The surface this nanobody covers is a patch of loops and strands, with hydrophobic side chains lying beside polar groups and exposed backbone. It belongs to the target, an addiction module antitoxin from Cyanophyceae.

Target sequence: MVEIRFTEPFRKRIKKLAKRYRSIQKDIAPIIKQLQEGILIGEQITDIKATVFKVRAKNSDIPSGKSGGYRLIYQVISPTLILLLVIYAKSDQITISSTEIKRLIQETFNQ

Starting nanobody: QVQLVETGGGLVQAGGSLRLSCAASGRTISKYVIAWFRQAPGTEREFVALIFNSGLAMYADSVKGRFVISRDNDKNMAYLQMNSLKSEDTAIYYCGAGRPRGIGYRRIAKKIKYWGQGTQVTVSS

Computed backbone of the complex, before any changes:
Amino acid sequence: MVEIRFTEPFRKRIKKLAKRYRSIQKDIAPIIKQLQEGILIGEQITDIKATVFKVRAKNSDIPSGKSGGYRLIYQVISPTLILLLVIYAKSDQITISSTEIKRLIQETFNQ
Amino acid sequence: QVQLVETGGGLVQAGGSLRLSCAASGRTISKYVIAWFRQAPGTEREFVALIFNSGLAMYADSVKGRFVISRDNDKNMAYLQMNSLKSEDTAIYYCGAGRPRGIGYRRIAKKIKYWGQGTQVTVSS
């Protein structure tokens, strides 16, 4: 079983999203379960030296068939430890850069 | 195109060691996951180890503590150090390169784009 650790930036974002999207915990739960089982879902972001993945999650609080949902970024620290770095909703049209991801990695390292 | 060539296979007594090498050409492997798989007669190709471009390694349970995967991106090489070899390690060993995408990392073989020809490892008692 892989430990899934919620980082401070991730907790802050999910708290904010939960005020608008009441089903967010239910929508991300399948992703969390697969990660706990050691299944590294999503696509690797290869222009970052760390082992980082981006995965799409449905947002059941928006109309079906619309391009939306969430983007969840996570870092694999070891075979037994994964850090959730950030989540955002595509409906907010927030784009996250490799530079911002690198900054988040550095901030969590300094904990 | 990436070409992969494995070397270092052979006959070894149980308890012995071998080091497999995977030489890549055509393109640098610096952005690829490199993996080792093995296949014994009458079996499916089985995952052995992988190493991300970051250096993070993962192993099948059957080889943990005995095998060490490594890579040298500057030399375009990957390696599998095999220690404490057992007869059940007898197989053809394949080096593969790919970029994991999609669902289910446990299915990494489906995401390997480039394969070597394989090298035989035979462990005698």

All structures and changes in binding described here are computed, and none was measured in an experiment. Residues are numbered sequentially along each chain, without an antibody numbering scheme. Target residues are always labelled as such, and all others belong to the binder.

At the start, two binder loops do the work. In CDR2, F52 lies against target L40, T51 and F53, with N53, S54, L56 and M58 also making contact. In CDR3, R101 forms a salt bridge with target E43, while G102 and Y105 meet the same target loop. Each trial alters the current lead, the best design so far, and is compared with it.

What happens with N53->S in CDR2 and G104->Y in CDR3?

Prediction: The pair is tolerated, with little change, and the starting design remains the current lead. Serine gives up the hydrogen bond from N53 to target Q44, while tyrosine rests against target G38 and I39, where glycine hardly reached. K31 gains contact with target T46, but R101 loses its salt bridge, so gains and losses may cancel.

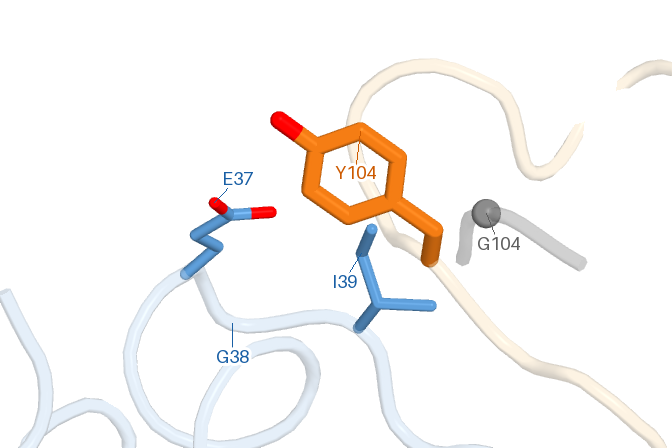
G104->Y near target E37, G38 and I39, with the old binder overlaid on the new pose, the old residue gray, the new orange and the target blue. These views use one predicted model apiece and draw its polar contacts as dashes; the discussion ignores those that don't recur across predictions.

How does the design fare with S54->T and M58->F, both in CDR2?

Prediction: These swaps are highly advantageous, and both enter the current lead. Threonine keeps serine's hydrogen bond to target T51 and extends its packing from target A50 to K49 and T51, plausibly through its extra methyl group. Phenylalanine meets target P79 as methionine did, offering a flat face that often suits a proline ring. Either swap or both could supply the gain.

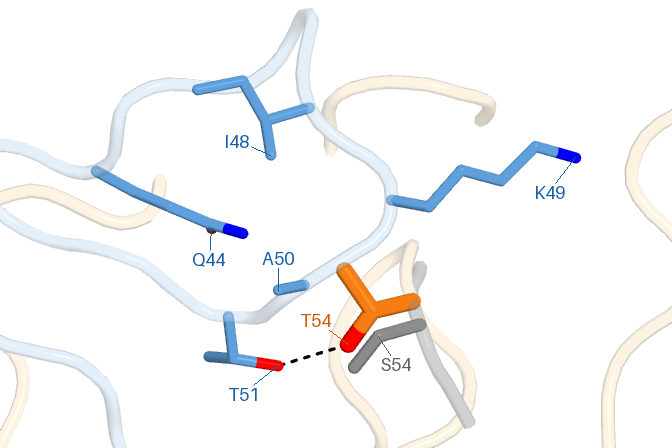
S54->T beside target Q44, I48, K49, A50 and T51.

What follows from K31->L in CDR1 together with N53->D?

Prediction: The result is severely damaging. Leucine loses lysine's faint contact with target T46, aspartate preserves the hydrogen bond to target Q44, and T54 slips off target K49. These small changes hardly explain the drop, though making the binder more negative near target E43 might contribute.

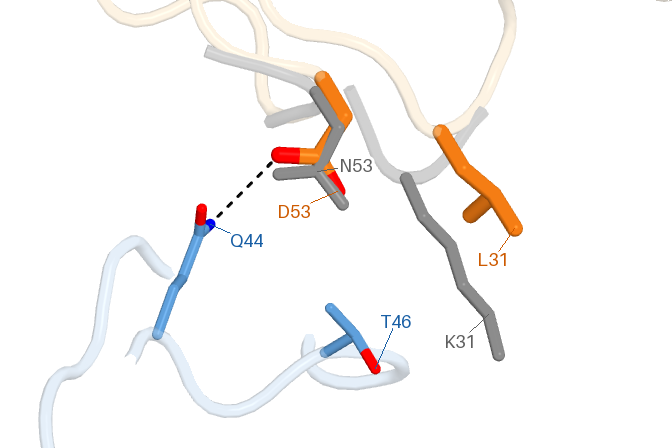
N53->D and K31->L with target Q44 and T46.

How do T54->G and the CDR3 swap P100->M play out?

Prediction: They are strongly damaging, and the binder can no longer be placed reliably. In the current lead, T54 grips target K49 to T51, and P100 contacts target Q44 through packing and a backbone hydrogen bond. Glycine lacks threonine's hydroxyl and methyl, and methionine lacks proline's rigidity, so both loops may loosen.

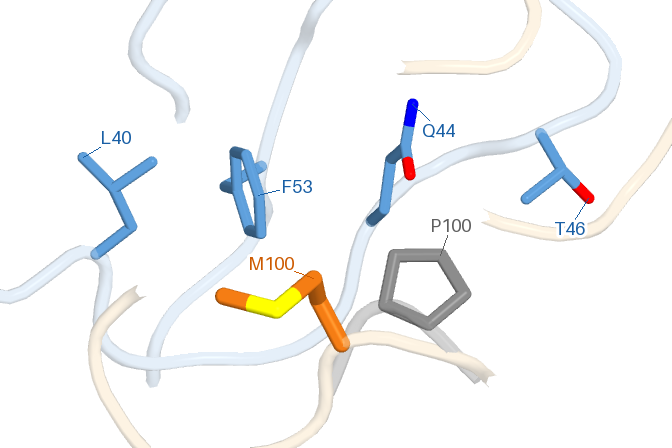
P100->M among target L40, Q44, T46 and F53.

What if T54->S is paired with Y105->F?

Prediction: This combination is damaging. Serine retains the hydrogen bond to target T51 but loses threonine's packing. Phenylalanine reaches target L40, V76 and P79, whereas Y105 only grazes target G38 in the current lead. Elsewhere, G102 gains a backbone hydrogen bond, P100 loses one, and F52 leaves target F53. The losses seem to outweigh the new contacts.

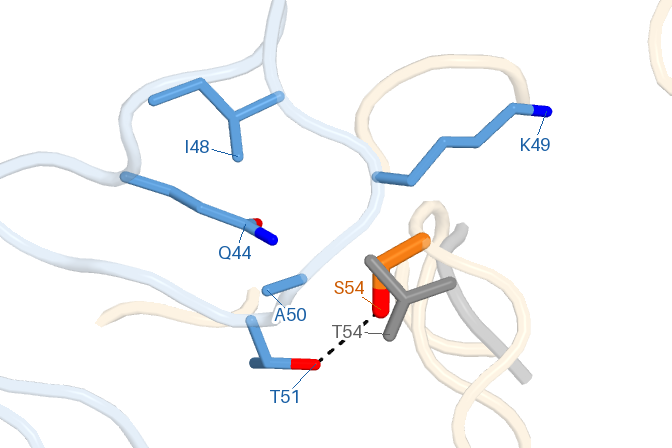
T54->S alongside target Q44 and I48 to T51.

What comes of the neighbouring swaps G104->S and Y105->L?

Prediction: Together they are advantageous and are carried forward. Serine stays as peripheral as glycine, but leucine settles against target G38, L40 and P79. Backbone hydrogen bonds now join L105 to target G38 and G102 to target L40. L56 reaches target I77, and P100 replaces F52 against target F53 while losing its own backbone bond. CDR3 appears to fit the target loop better, although neither swap is tested alone.

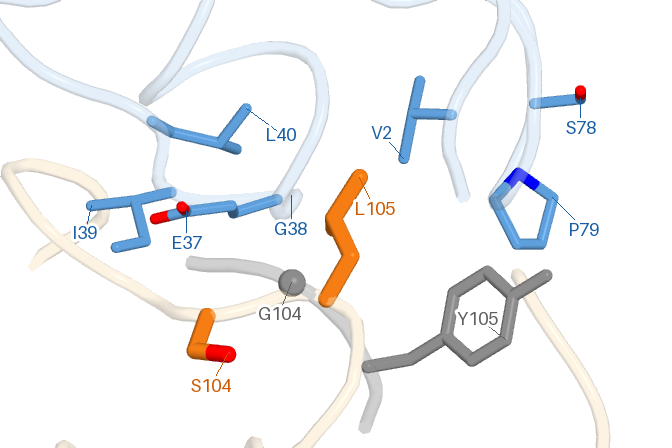
Y105->L and G104->S near target E37 to L40, S78 and P79, with the old binder overlaid on the new pose.

Where do L56->Y and G102->L take the design?

Prediction: The effect is very damaging, leaving no dependable model of the complex. In the current lead, L56 nestles against target T51, V76 and I77, and G102 bonds to the backbone of target L40. Larger side chains could crowd either site, but there are no trustworthy new contacts to check.

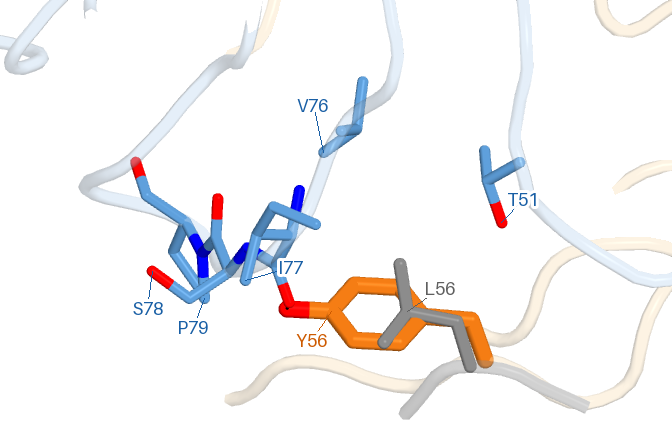
L56->Y beside target T51 and V76 to P79.

What is the effect of T54->L with P100->S?

Prediction: This pair is heavily damaging. Leucine has no hydroxyl for target T51, and it trades all of threonine's contacts for one with target T46. S100 still touches target F53 and now hydrogen-bonds to target Q44, while L56 loses target I77. The lost threonine grip is a likely cause, though proline's stiffness may matter too.

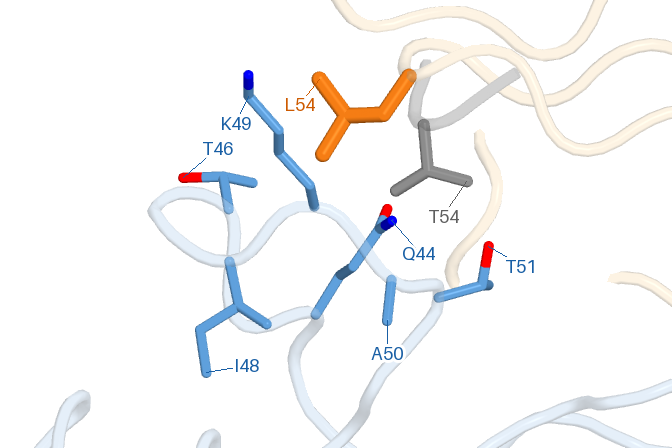
T54->L with target Q44, T46 and I48 to T51.

How does CDR2 respond to F52->Y and L56->P?

Prediction: The swaps are severely damaging, and the binder's position becomes uncertain. F52 ordinarily covers target L40 and T51, next to the patch held by L56. An added hydroxyl may be costly to bury there, and proline could both distort the loop and remove leucine's reach.

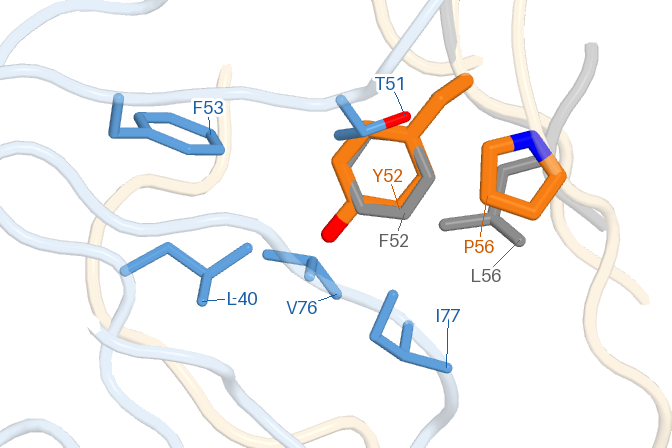
L56->P and F52->Y overlaid on the earlier pose, with target L40, T51, F53, V76 and I77.

What about T54->S combined with F58->L?

Prediction: A strongly damaging result follows, with no well-defined binding arrangement. The current lead spreads F58 across target V76, S78 and P79, and T54 across target K49 to T51. Trimming both side chains probably weakens two supports of CDR2 at once.

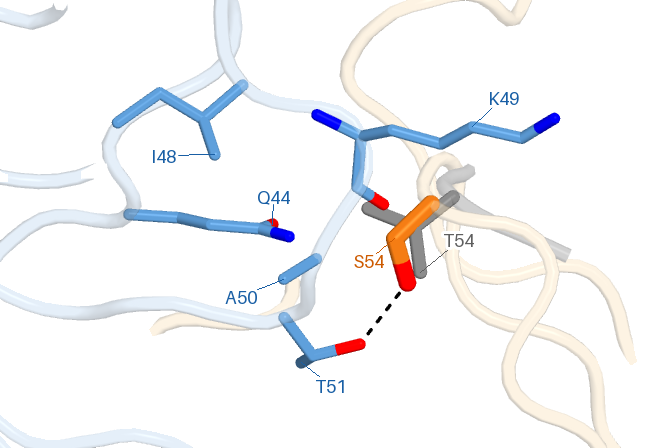
T54->S next to target Q44 and I48 to T51.

What do I103->V and S104->R do in CDR3?

Prediction: They prove highly damaging. Valine keeps the backbone hydrogen bond to target L40 but loses isoleucine's packing there, perhaps because it is shorter. Arginine, much like serine, only skims the surface and forms no salt bridge with nearby target E37. F58 also loses target V76, and P100 loses target F53.

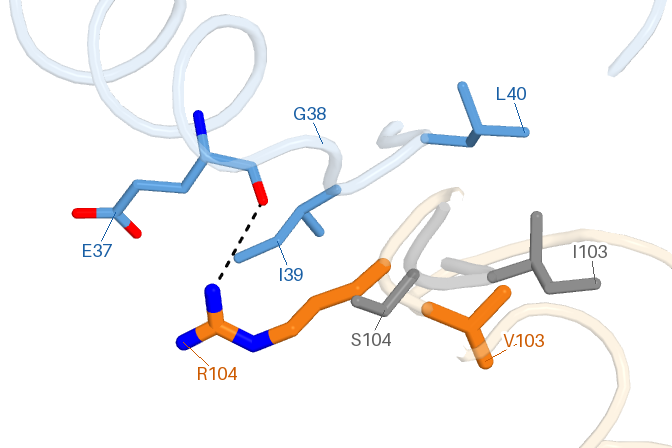
I103->V and S104->R along target E37, G38, I39 and L40.

How does L56->Y fare alongside F58->P?

Prediction: The outcome is very damaging. Tyrosine shifts from target T51 and I77 toward target S78 and P79, which F58 used to cover, and proline finds no lasting contact. New contacts appear elsewhere, but G102 and L105 lose their backbone hydrogen bonds, suggesting that a disturbance in CDR2 can spread to CDR3.

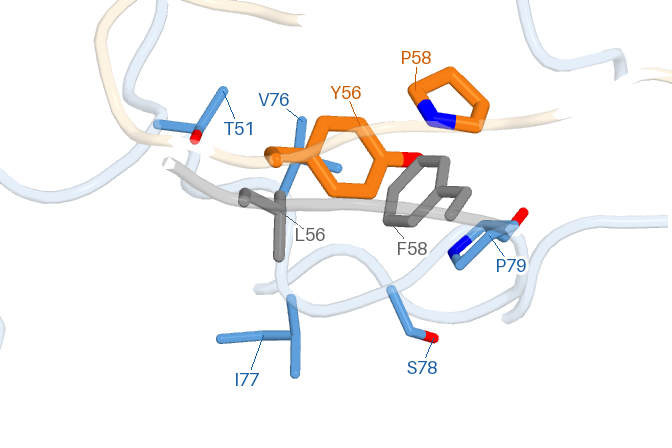
L56->Y and F58->P with target T51 and V76 to P79.

What results from L56->F and I103->L?

Prediction: Taken together, they are damaging. L103 reproduces isoleucine's packing and backbone bond at target L40. F56, however, leaves target T51 and V76 and sits on target I77 and S78, while T54 and F58 each lose some packing. The contacts point to the bulkier ring at 56 as the likelier cause.

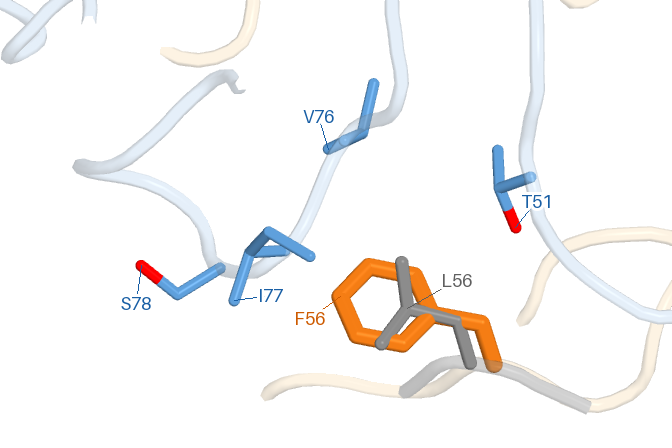
L56->F near target T51, V76, I77 and S78.

How does the interface take F58->N with G102->K?

Prediction: These swaps are severely damaging. The small, polar asparagine keeps only target P79 from phenylalanine's patch. Lysine maintains the backbone bond to target L40, yet L105 stops packing against target G38 and L40, and L56 loses target I77. Reduced hydrophobic coverage by both loops may explain the drop.

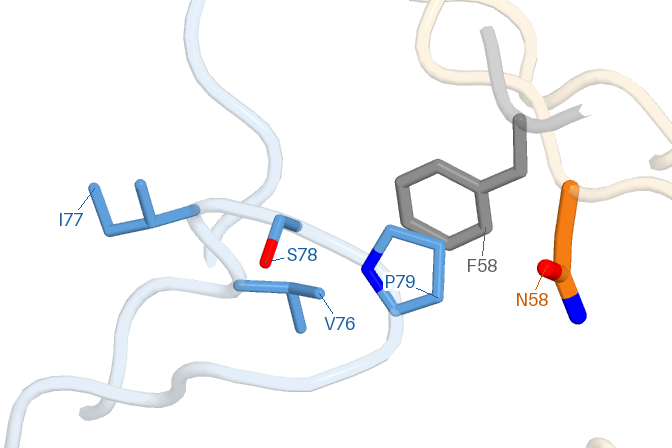
F58->N beside target V76, I77, S78 and P79.

What happens when T54->S accompanies F58->Y?

Prediction: Though chemically modest, the pair is strongly damaging. Serine holds on to target T51 but releases target K49 and A50. Tyrosine keeps target P79 but gives up target V76 and S78. Similar side chains apparently cannot be assumed to fill the same space, although the blame cannot be divided.

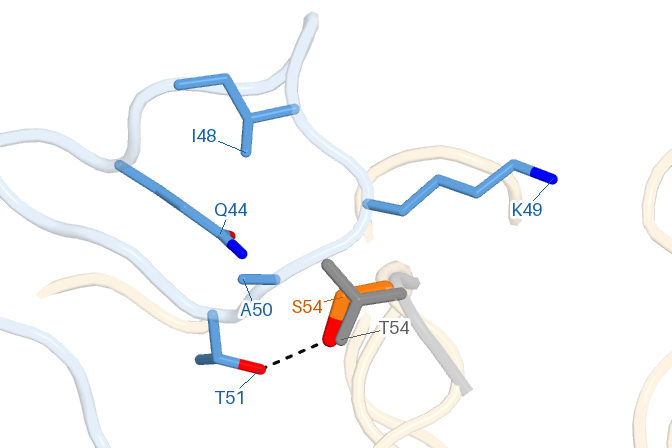
T54->S among target Q44, I48, K49, A50 and T51.

What follows from L56->H and L105->T?

Prediction: The change is heavily damaging, and no reliable placement emerges. In the current lead, these leucines cover patches that include target V76 and L40, respectively. More polar replacements probably suit those hydrophobic surfaces poorly.

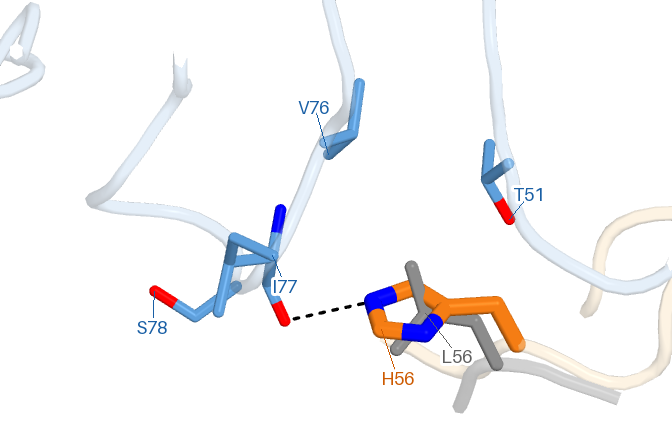
L56->H with target T51, V76, I77 and S78.

How does I103->L fare when paired with A109->P?

Prediction: This pairing is advantageous, and both swaps join the current lead. Leucine makes the same contacts with target L40 as isoleucine, position 109 has no stable target contact before or after, and L56 loses target I77. The contacts therefore do not explain the gain. Proline may steady CDR3, but its effect is not isolated.

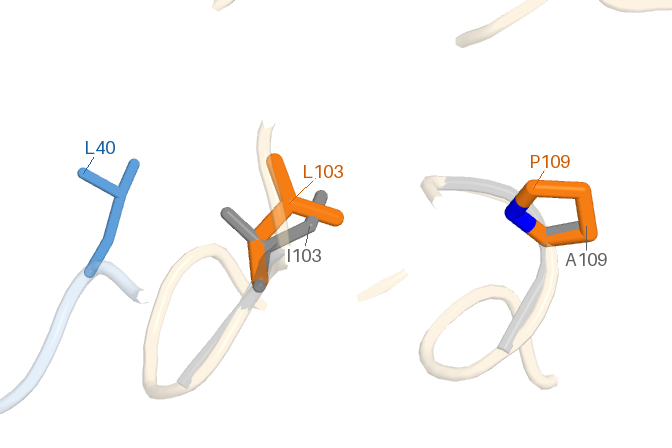
I103->L and A109->P with target L40.

What do L103->Q and L105->Y bring?

Prediction: They are highly damaging. Glutamine keeps the backbone bond to target L40 without leucine's packing, and tyrosine holds none of the contacts made by L105. G102 switches its backbone partner from target L40 to G42, suggesting that CDR3 slides when these leucines are replaced.

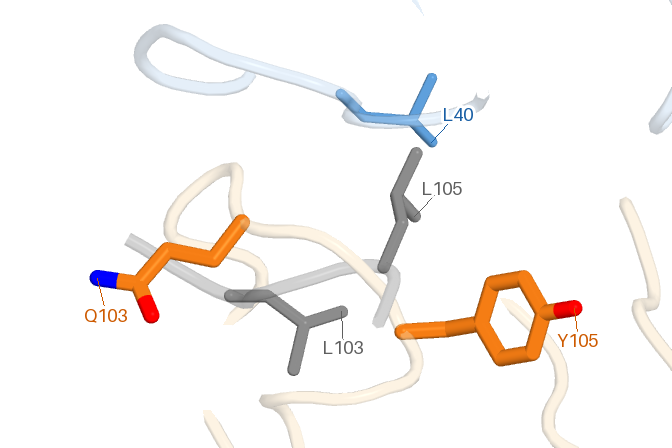
L105->Y and L103->Q near target L40, with the old binder overlaid on the new pose.

The best design overall carries S54->T, M58->F, I103->L, G104->S, Y105->L and A109->P. Together these swaps are predicted to be highly advantageous relative to the start, and the interface is modelled with confidence.

Final nanobody: QVQLVETGGGLVQAGGSLRLSCAASGRTISKYVIAWFRQAPGTEREFVALIFNTGLAFYADSVKGRFVISRDNDKNMAYLQMNSLKSEDTAIYYCGAGRPRGLSLRRIPKKIKYWGQGTQVTVSS

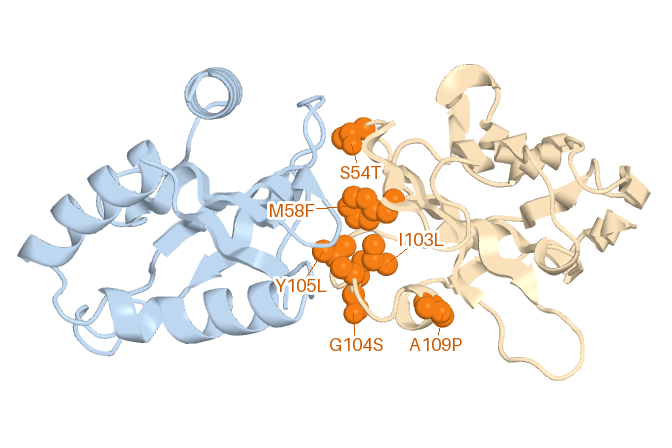
The final complex, with the target pale blue, the binder pale orange and side chains that differ from the start as orange spheres.

In CDR2, the predictions favor closely fitted side chains. Threonine at 54 combines a hydrogen bond to target T51 with packing along that loop, leucine at 56 covers target T51 and V76, and phenylalanine at 58 lies over target S78 and P79. F52 adds hydrophobic contact with target L40, and N53 supplies a neutral partner for target Q44.

In CDR3, they favor backbone pairing with target G38 and L40, made by G102 and the leucines at 103 and 105, which also cover target L40. P100 rests on target Q44 and F53, and R101 offers a positive charge to target E43. Serine at 104 and proline at 109 accompany gains while making little or no contact.

Because the swaps come in pairs, each single preference is an inference. With that caution, the predictions argue against replacing T54 or F58, putting rings at 56, enlarging G102, or using shorter or more polar side chains at 103 and 105. They favor a binder that keeps its backbone hydrogen bonds and surrounds them with snug hydrophobic packing.